Learning from single replacements: a binder for a pentapeptide repeat protein

The target is a pentapeptide repeat protein from Crocosphaera watsonii, and the binder is a 71-residue miniprotein.

Target sequence: MPTFLHRVNLQKSNLKQSNLQGAWLVDAQLMEANLQETNFNYANLKGANLAGANLTHSRLDSAVLEQVNFCGTIMSNGAISLKGCSVQGIYDFSPNNYRKHYSINRSFD

Starting binder sequence: MKLNLEIFFPEEPDEKQKKILKELQKIVDETPESEKKELFEKIKDKLQELIDYSVENGGKNMPGVRFEMTD

The structures described here are computed models, and whether a replacement strengthens, weakens or preserves binding is likewise a computed judgement, not a measurement.

Take the starting binder as the reference, a name that always means the best design so far. Its Phe8, on the first strand, lies against the target's Ser94, Tyr98 and His101. What happens with F8Y, which keeps the ring and adds a hydroxyl? Prediction: affinity is expected to stay about the same, so the reference keeps Phe8. Tyr8 touches the same three target residues, and the likely reason for the tie is that the aromatic ring is preserved.

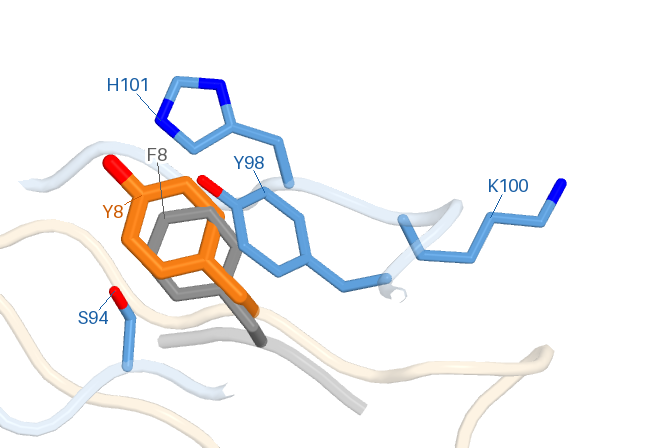
F8Y, with the old side chain in gray, the new one in orange and the target's Ser94, Tyr98, Lys100 and His101 in blue. Only one of the repeated predictions is pictured each time, with dashes for its possible hydrogen bonds; the text goes by what most predictions agree on, which may be fewer bonds.

The next mutant carries two replacements, E12K and M69L. In the reference, the binder's Glu12 sits in a loop and grazes the target's Lys100 and Tyr102, while Met69, on the second strand, lightly touches Val87, Gln88 and Gly89. Does the pair help or hurt? Prediction: the mutant ranks level with the reference, which stays unchanged. Lys12 has no lasting target contact, whereas Leu69 rests on Val87 and its backbone bonds to that of Gly89. Perhaps a small gain at 69 offsets placing a positive charge near Lys100, but the two effects cannot be separated.

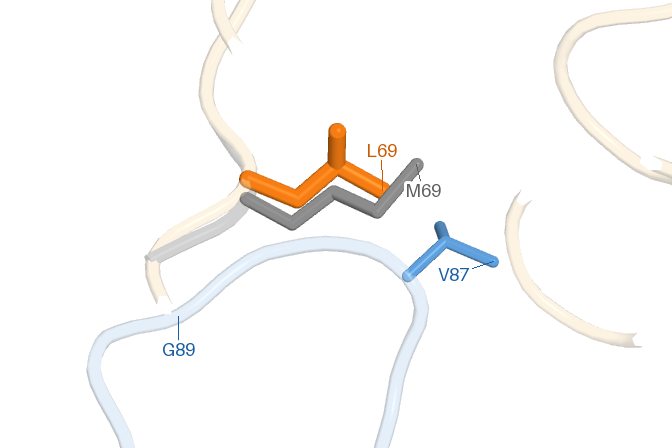
M69L, shown with the target's Val87 and Gly89.

Now consider E68Q. The binder's Glu68, on the second strand, lies against the target's Ile90. Gln68 would have nearly the same shape without the negative charge. Which suits this spot? Prediction: E68Q is expected to enhance affinity, and it is carried forward into the reference. Gln68 still lies against Ile90, and neighboring Met69 now settles on Val87. A neutral side chain probably sits more comfortably beside hydrophobic Ile90 than a charged one.

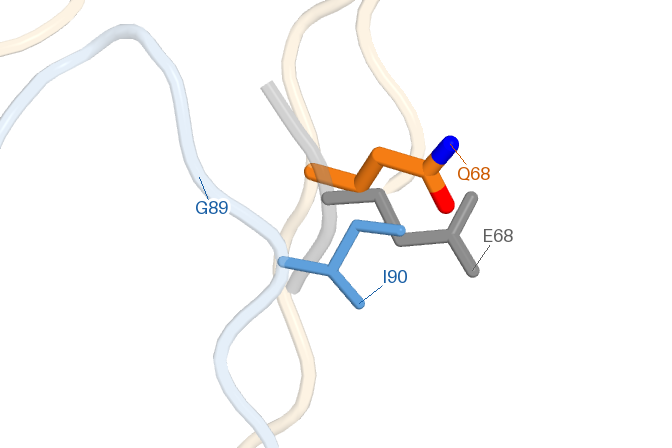
E68Q, shown with the target's Gly89 and Ile90.

What about a residue that does not reach the target? Lys37, on the binder's second helix, has no lasting contact with it, and K37E reverses its charge. Does that matter? Prediction: the mutant ranks much higher, and K37E joins the reference. Glu37 does not reach the target either. Elsewhere, the binder's Leu3 now meets Arg106, Phe8 reaches Pro95 and Glu11 forms a salt bridge with Arg99, while Pro10 and the backbone of Gly64 lose their contacts with Tyr98. Nothing at position 37 itself explains so large a gain, and the distant shifts may accompany it without causing it.

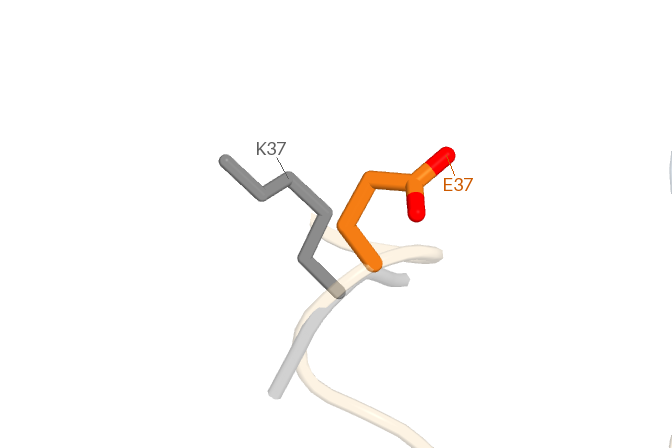
K37E, with no target residue close enough to be drawn.

Two replacements come together next: N4L on the first strand and M62N in a loop. The binder's Asn4 only brushes the target's Ile104 and Asn105, and Met62 has no lasting contact in the reference. How should this mutant fare? Prediction: affinity is expected to rise, and both replacements are carried forward. Yet the contacts hardly change: Leu4 brushes the same two residues, Asn62 makes no lasting contact, and Leu3 gives up Arg106. Hydrophobic Leu4 may suit Ile104 better than polar Asn4 did, but the credit cannot be divided between the two replacements.

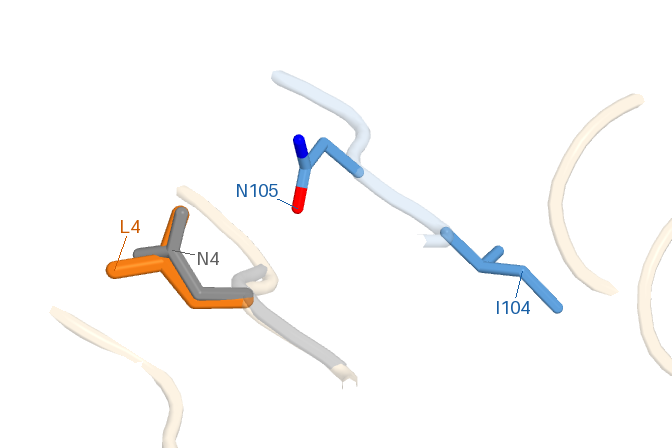
N4L, shown with the target's Ile104 and Asn105.

Suppose position 4 goes back to asparagine while the first helix changes too: L4N with Q25L. Leu4 grazes Ile104 and Asn105, and the binder's Gln25 lies against Ile104. Does the order change? Prediction: the mutant and the reference rank about equal, so Leu4 and Gln25 stay. Asn4 grazes the same residues and Leu25 still lies against Ile104. Around them, Glu12 gains contact with Lys100, while Pro13 loses Lys100, Leu21 loses Tyr102 and the backbone of Val65 loses its bond to Ser94. One replacement may be offsetting the other, so this tie does not show that Leu4 is unimportant.

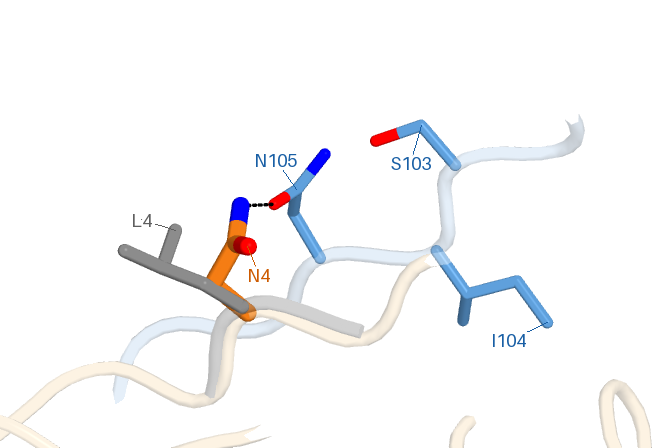
L4N, shown with the target's Ser103, Ile104 and Asn105.

How much does the exact form of a positive charge matter? The next mutant combines K2L and R66K. In the reference, the binder's Lys2 lies against Ser107, and Arg66 lies against Asp92 and forms a salt bridge with it. Prediction: no clear change in affinity is expected, and the reference stands. Leu2 merely grazes Arg106 and Ser107. Lys66 remains against Asp92, though the salt bridge no longer appears. Leu3 regains Arg106 and Lys36 loses Phe108. Keeping a positive charge beside negative Asp92 may be enough to hold the ranking, although K2L could be masking a small effect.

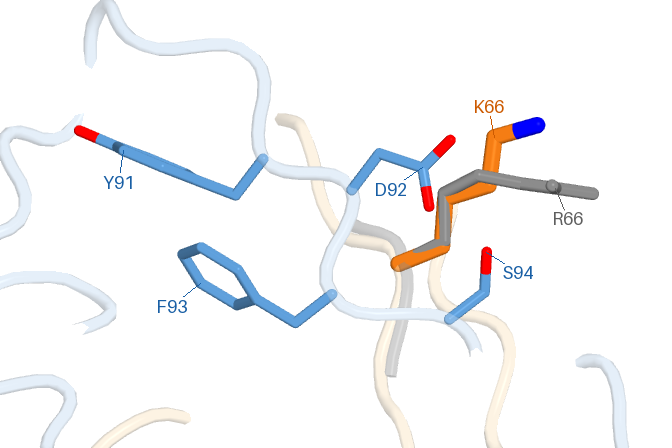
R66K, shown with the target's Tyr91, Asp92, Phe93 and Ser94.

The binder's Phe9 does two jobs: its backbone bonds to the backbones of the target's Arg99 and Lys100, and its ring lies against Tyr102. F9M keeps a hydrophobic side chain but removes the ring. Is that enough? Prediction: F9M is expected to reduce affinity, so Phe9 stays. The backbone bonds survive, but the contact with Tyr102 disappears. Phe8 also loses Pro95, Pro13 loses Lys100 and Val65 loses its backbone bond to Ser94, while Pro10 gains Tyr98. The likeliest reason is the loss of an aromatic partner for Tyr102.

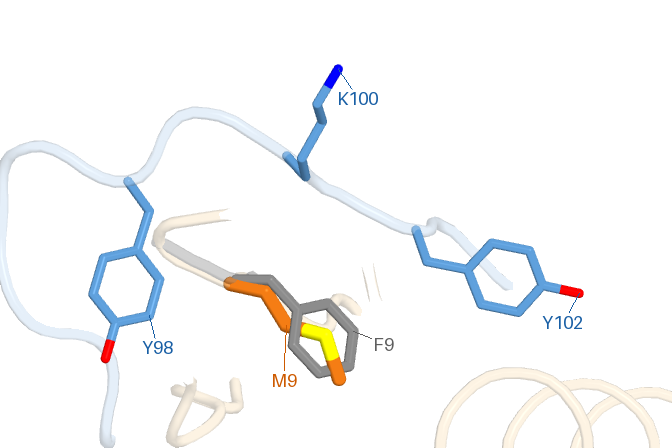
F9M, shown with the target's Tyr98, Lys100 and Tyr102.

Return to position 8, where Phe8 now touches Ser94, Pro95, Tyr98 and His101. The mutant combines F8D, which brings a small, charged side chain, with I43L on the second helix, where Ile43 has no lasting target contact. What would you expect? Prediction: this mutant ranks lower, and neither replacement is kept. Asp8 forms a hydrogen bond with Ser94 and still touches Tyr98 and His101, but Pro95 is lost. Leu43 does not reach the target. Glu6 loses its hydrogen bond and its contact with His101, and Pro13 loses Lys100; Pro10 gains Tyr98 and Arg66 gains Ser94. One new hydrogen bond probably does not repay the lost hydrophobic ring, though I43L cannot be fully excluded as a contributor.

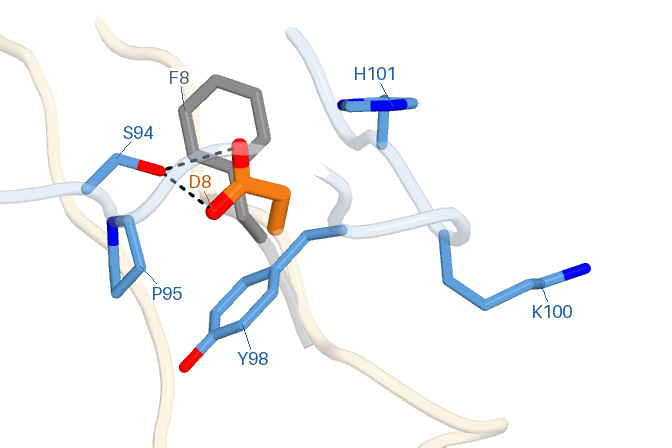
F8D, shown with the target's Ser94, Pro95, Tyr98, Lys100 and His101.

F8Y was tried on the starting binder. Does it behave the same way on the present reference, where Phe8 also touches Pro95? Prediction: this time F8Y is expected to reduce affinity, and Phe8 remains. Tyr8 keeps Ser94, Tyr98 and His101 but not Pro95. Glu6 also loses its hydrogen bond to His101, Lys2 loses Ser107 and Pro13 loses Lys100, against one gain, Val55 on Gly78. A plausible reading is that the polar hydroxyl costs more once the plain ring has hydrophobic Pro95 to lose. The same replacement can therefore rank differently in a different background.

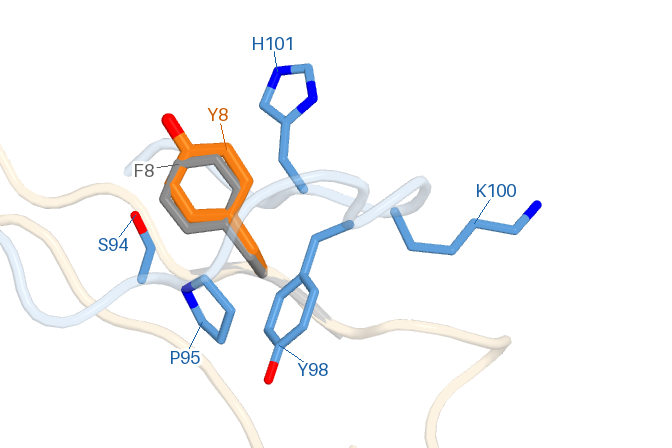
F8Y on the later reference, shown with the target's Ser94, Pro95, Tyr98, Lys100 and His101.

Can a larger side chain cover more of the target? The binder's Leu21, on the first helix, lies against Tyr102, and L21W puts a much bigger aromatic group there. Prediction: L21W ranks far lower, so Leu21 stays. Trp21 does touch more, reaching Tyr102, Ser103 and Ile104. Meanwhile Lys2 loses Ser107 and Glu6 loses both its hydrogen bond and its contact with His101, although Pro10 and the backbone of Asn62 gain Tyr98. The added bulk probably disturbs neighboring contacts more than its own new ones repay.

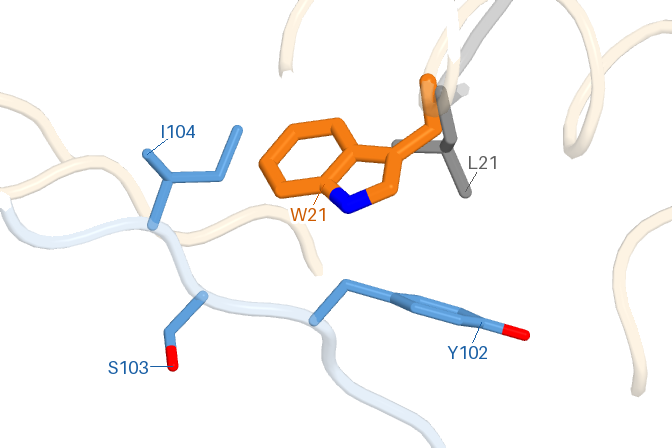
L21W, shown with the target's Tyr102, Ser103 and Ile104.

Ask the same of the second strand. The binder's Phe67 lies against Leu82, Tyr91 and Phe93, and its backbone bonds to that of Tyr91. Would F67W improve on this? Prediction: the mutant ranks lower, and Phe67 is retained. Trp67 keeps every one of those contacts and adds Cys85, so the contact pattern does not explain the drop. Its greater size may fit less well here, but that is only a guess.

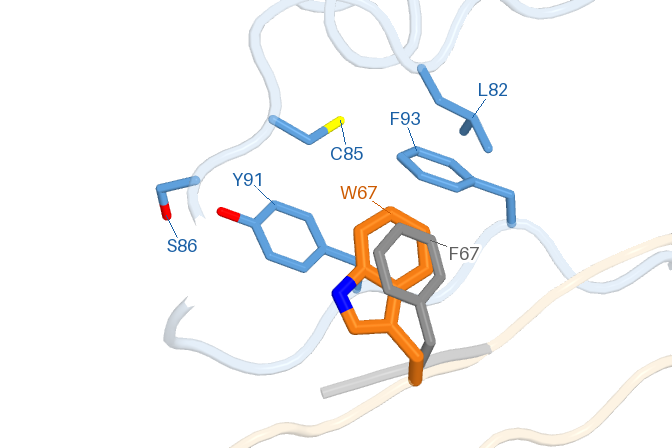
F67W, shown with the target's Leu82, Cys85, Ser86, Tyr91 and Phe93.

The next mutant has two larger aromatic residues, L5F and Q48W. In the reference, the binder's Leu5 bonds through its backbone to that of Ile104 and rests its side chain there. Gln48, on the second helix, uses its side chain to hydrogen-bond to the backbones of Ile80 and Leu82, and it also touches Ser81. Is the trade worthwhile? Prediction: a large loss of affinity is expected, and both original residues stay. The modelling gives no trustworthy placement for this mutant, so no new contacts can be described. Trp48 lacks the amide group of Gln48, a likely cost, but L5F may be equally to blame.

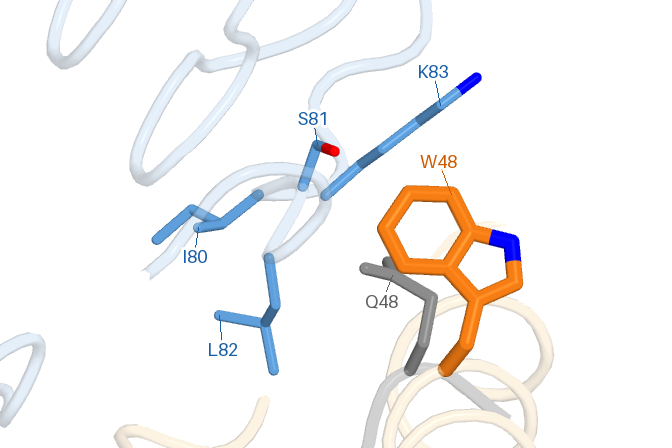
Q48W, laid onto the earlier design's pose, with the target's Ile80, Ser81, Leu82 and Lys83.

Now try stiffening the backbone in two places, with T31P and G64V. The backbone of the binder's Thr31 hydrogen-bonds to Arg106, while Gly64 grazes Phe93, Ser94 and Pro95. What is the net effect? Prediction: the mutant ranks far lower, and neither replacement is adopted. Pro31 lies against Phe108 but loses the bond to Arg106. Val64 sits firmly against Phe93, Ser94, Pro95 and Tyr98. Pro10 gains Tyr98 and Asp29 gains a salt bridge with Arg106, but Glu6 loses His101 and Phe8 loses Pro95. Losing the Thr31 backbone bond may contribute, though the two replacements cannot be told apart.

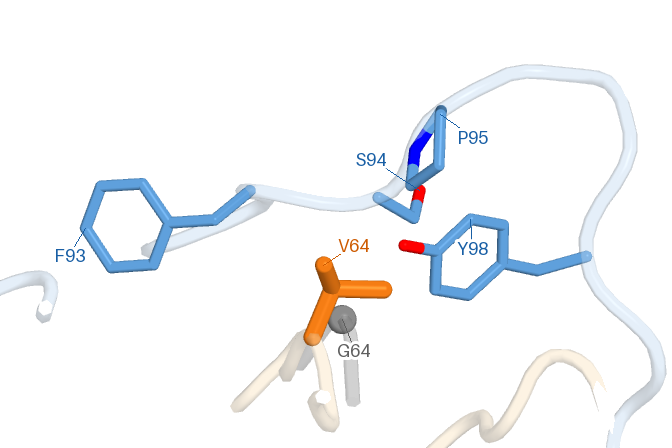
G64V, shown with the target's Phe93, Ser94, Pro95 and Tyr98.

Does charge matter at the fringe? The binder's Glu30, on the first helix, grazes the target's Arg106, and E30K reverses its charge. Prediction: affinity is expected to hold steady, so the reference keeps Glu30. Lys30 grazes Arg106 just as lightly. The contact is probably too loose for the charge to count for much.

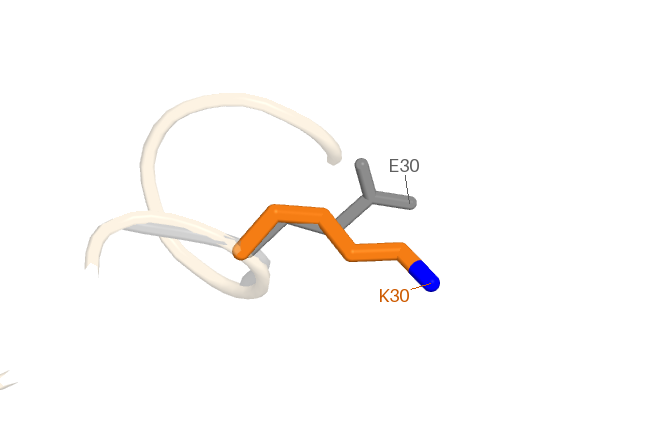
E30K, with no target residue close enough to be drawn.

Last come two trims together, I7V and E11A. The binder's Ile7 bonds through its backbone to that of Tyr102, and Glu11 touches Arg99 and forms a salt bridge with it. Can both be shortened? Prediction: the mutant ranks about level, and the reference is left as it is. Val7 keeps its backbone bonding, while Ala11 merely grazes Lys100. The salt bridge to Arg99 may therefore add little, unless I7V is compensating for its loss.

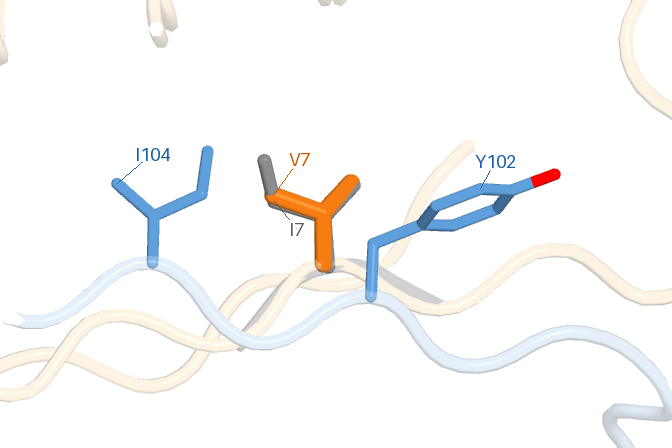
I7V, shown with the target's Tyr102 and Ile104.

The overall best design therefore carries four replacements, E68Q, K37E, N4L and M62N, and its predicted affinity is far above that of the starting binder.

Final binder sequence: MKLLLEIFFPEEPDEKQKKILKELQKIVDETPESEKEELFEKIKDKLQELIDYSVENGGKNNPGVRFQMTD

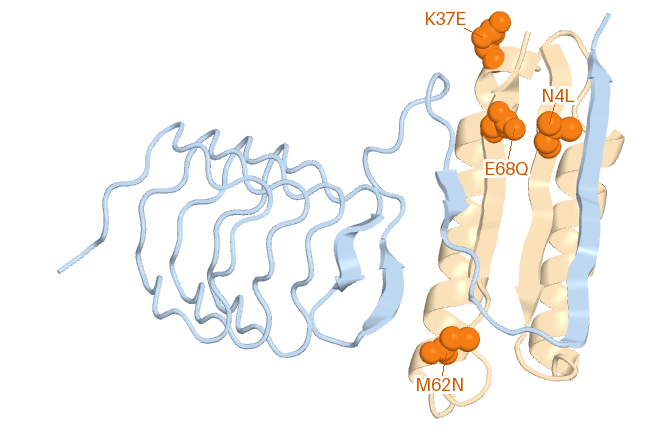
The whole final complex, with the target in pale blue, the binder in pale orange and the side chains that differ from the start as orange spheres.

What does this target want from a binder? The predictions favor a first strand whose backbone bonds along the target from Arg99 to Phe108, and a second strand that does the same at Tyr91, Phe93 and Ser94. On that frame, positions 8 and 9 favor phenylalanine, facing Pro95, Tyr98 and His101, and Tyr102, respectively. Position 21 favors leucine and position 67 phenylalanine; tryptophan ranks lower at both, even with added contacts. Position 68 favors neutral glutamine over glutamate beside Ile90, and position 66 appears to need only a positive charge near Asp92. Position 37 favors glutamate for reasons the contacts do not reveal. Leu4 and Asn62 are favored as a pair, with their separate shares unknown.

Some advice is less certain because replacements were made together. Keeping Leu5 with Gln48, and Thr31 with Gly64, is the safer course, but which member of each pair matters more is unresolved. Positions 12, 30 and 11 look tolerant, the first and last only as parts of pairs. Above all, avoid judging a replacement by how many contacts it adds: the predictions favor side chains that fit without disturbing their neighbors.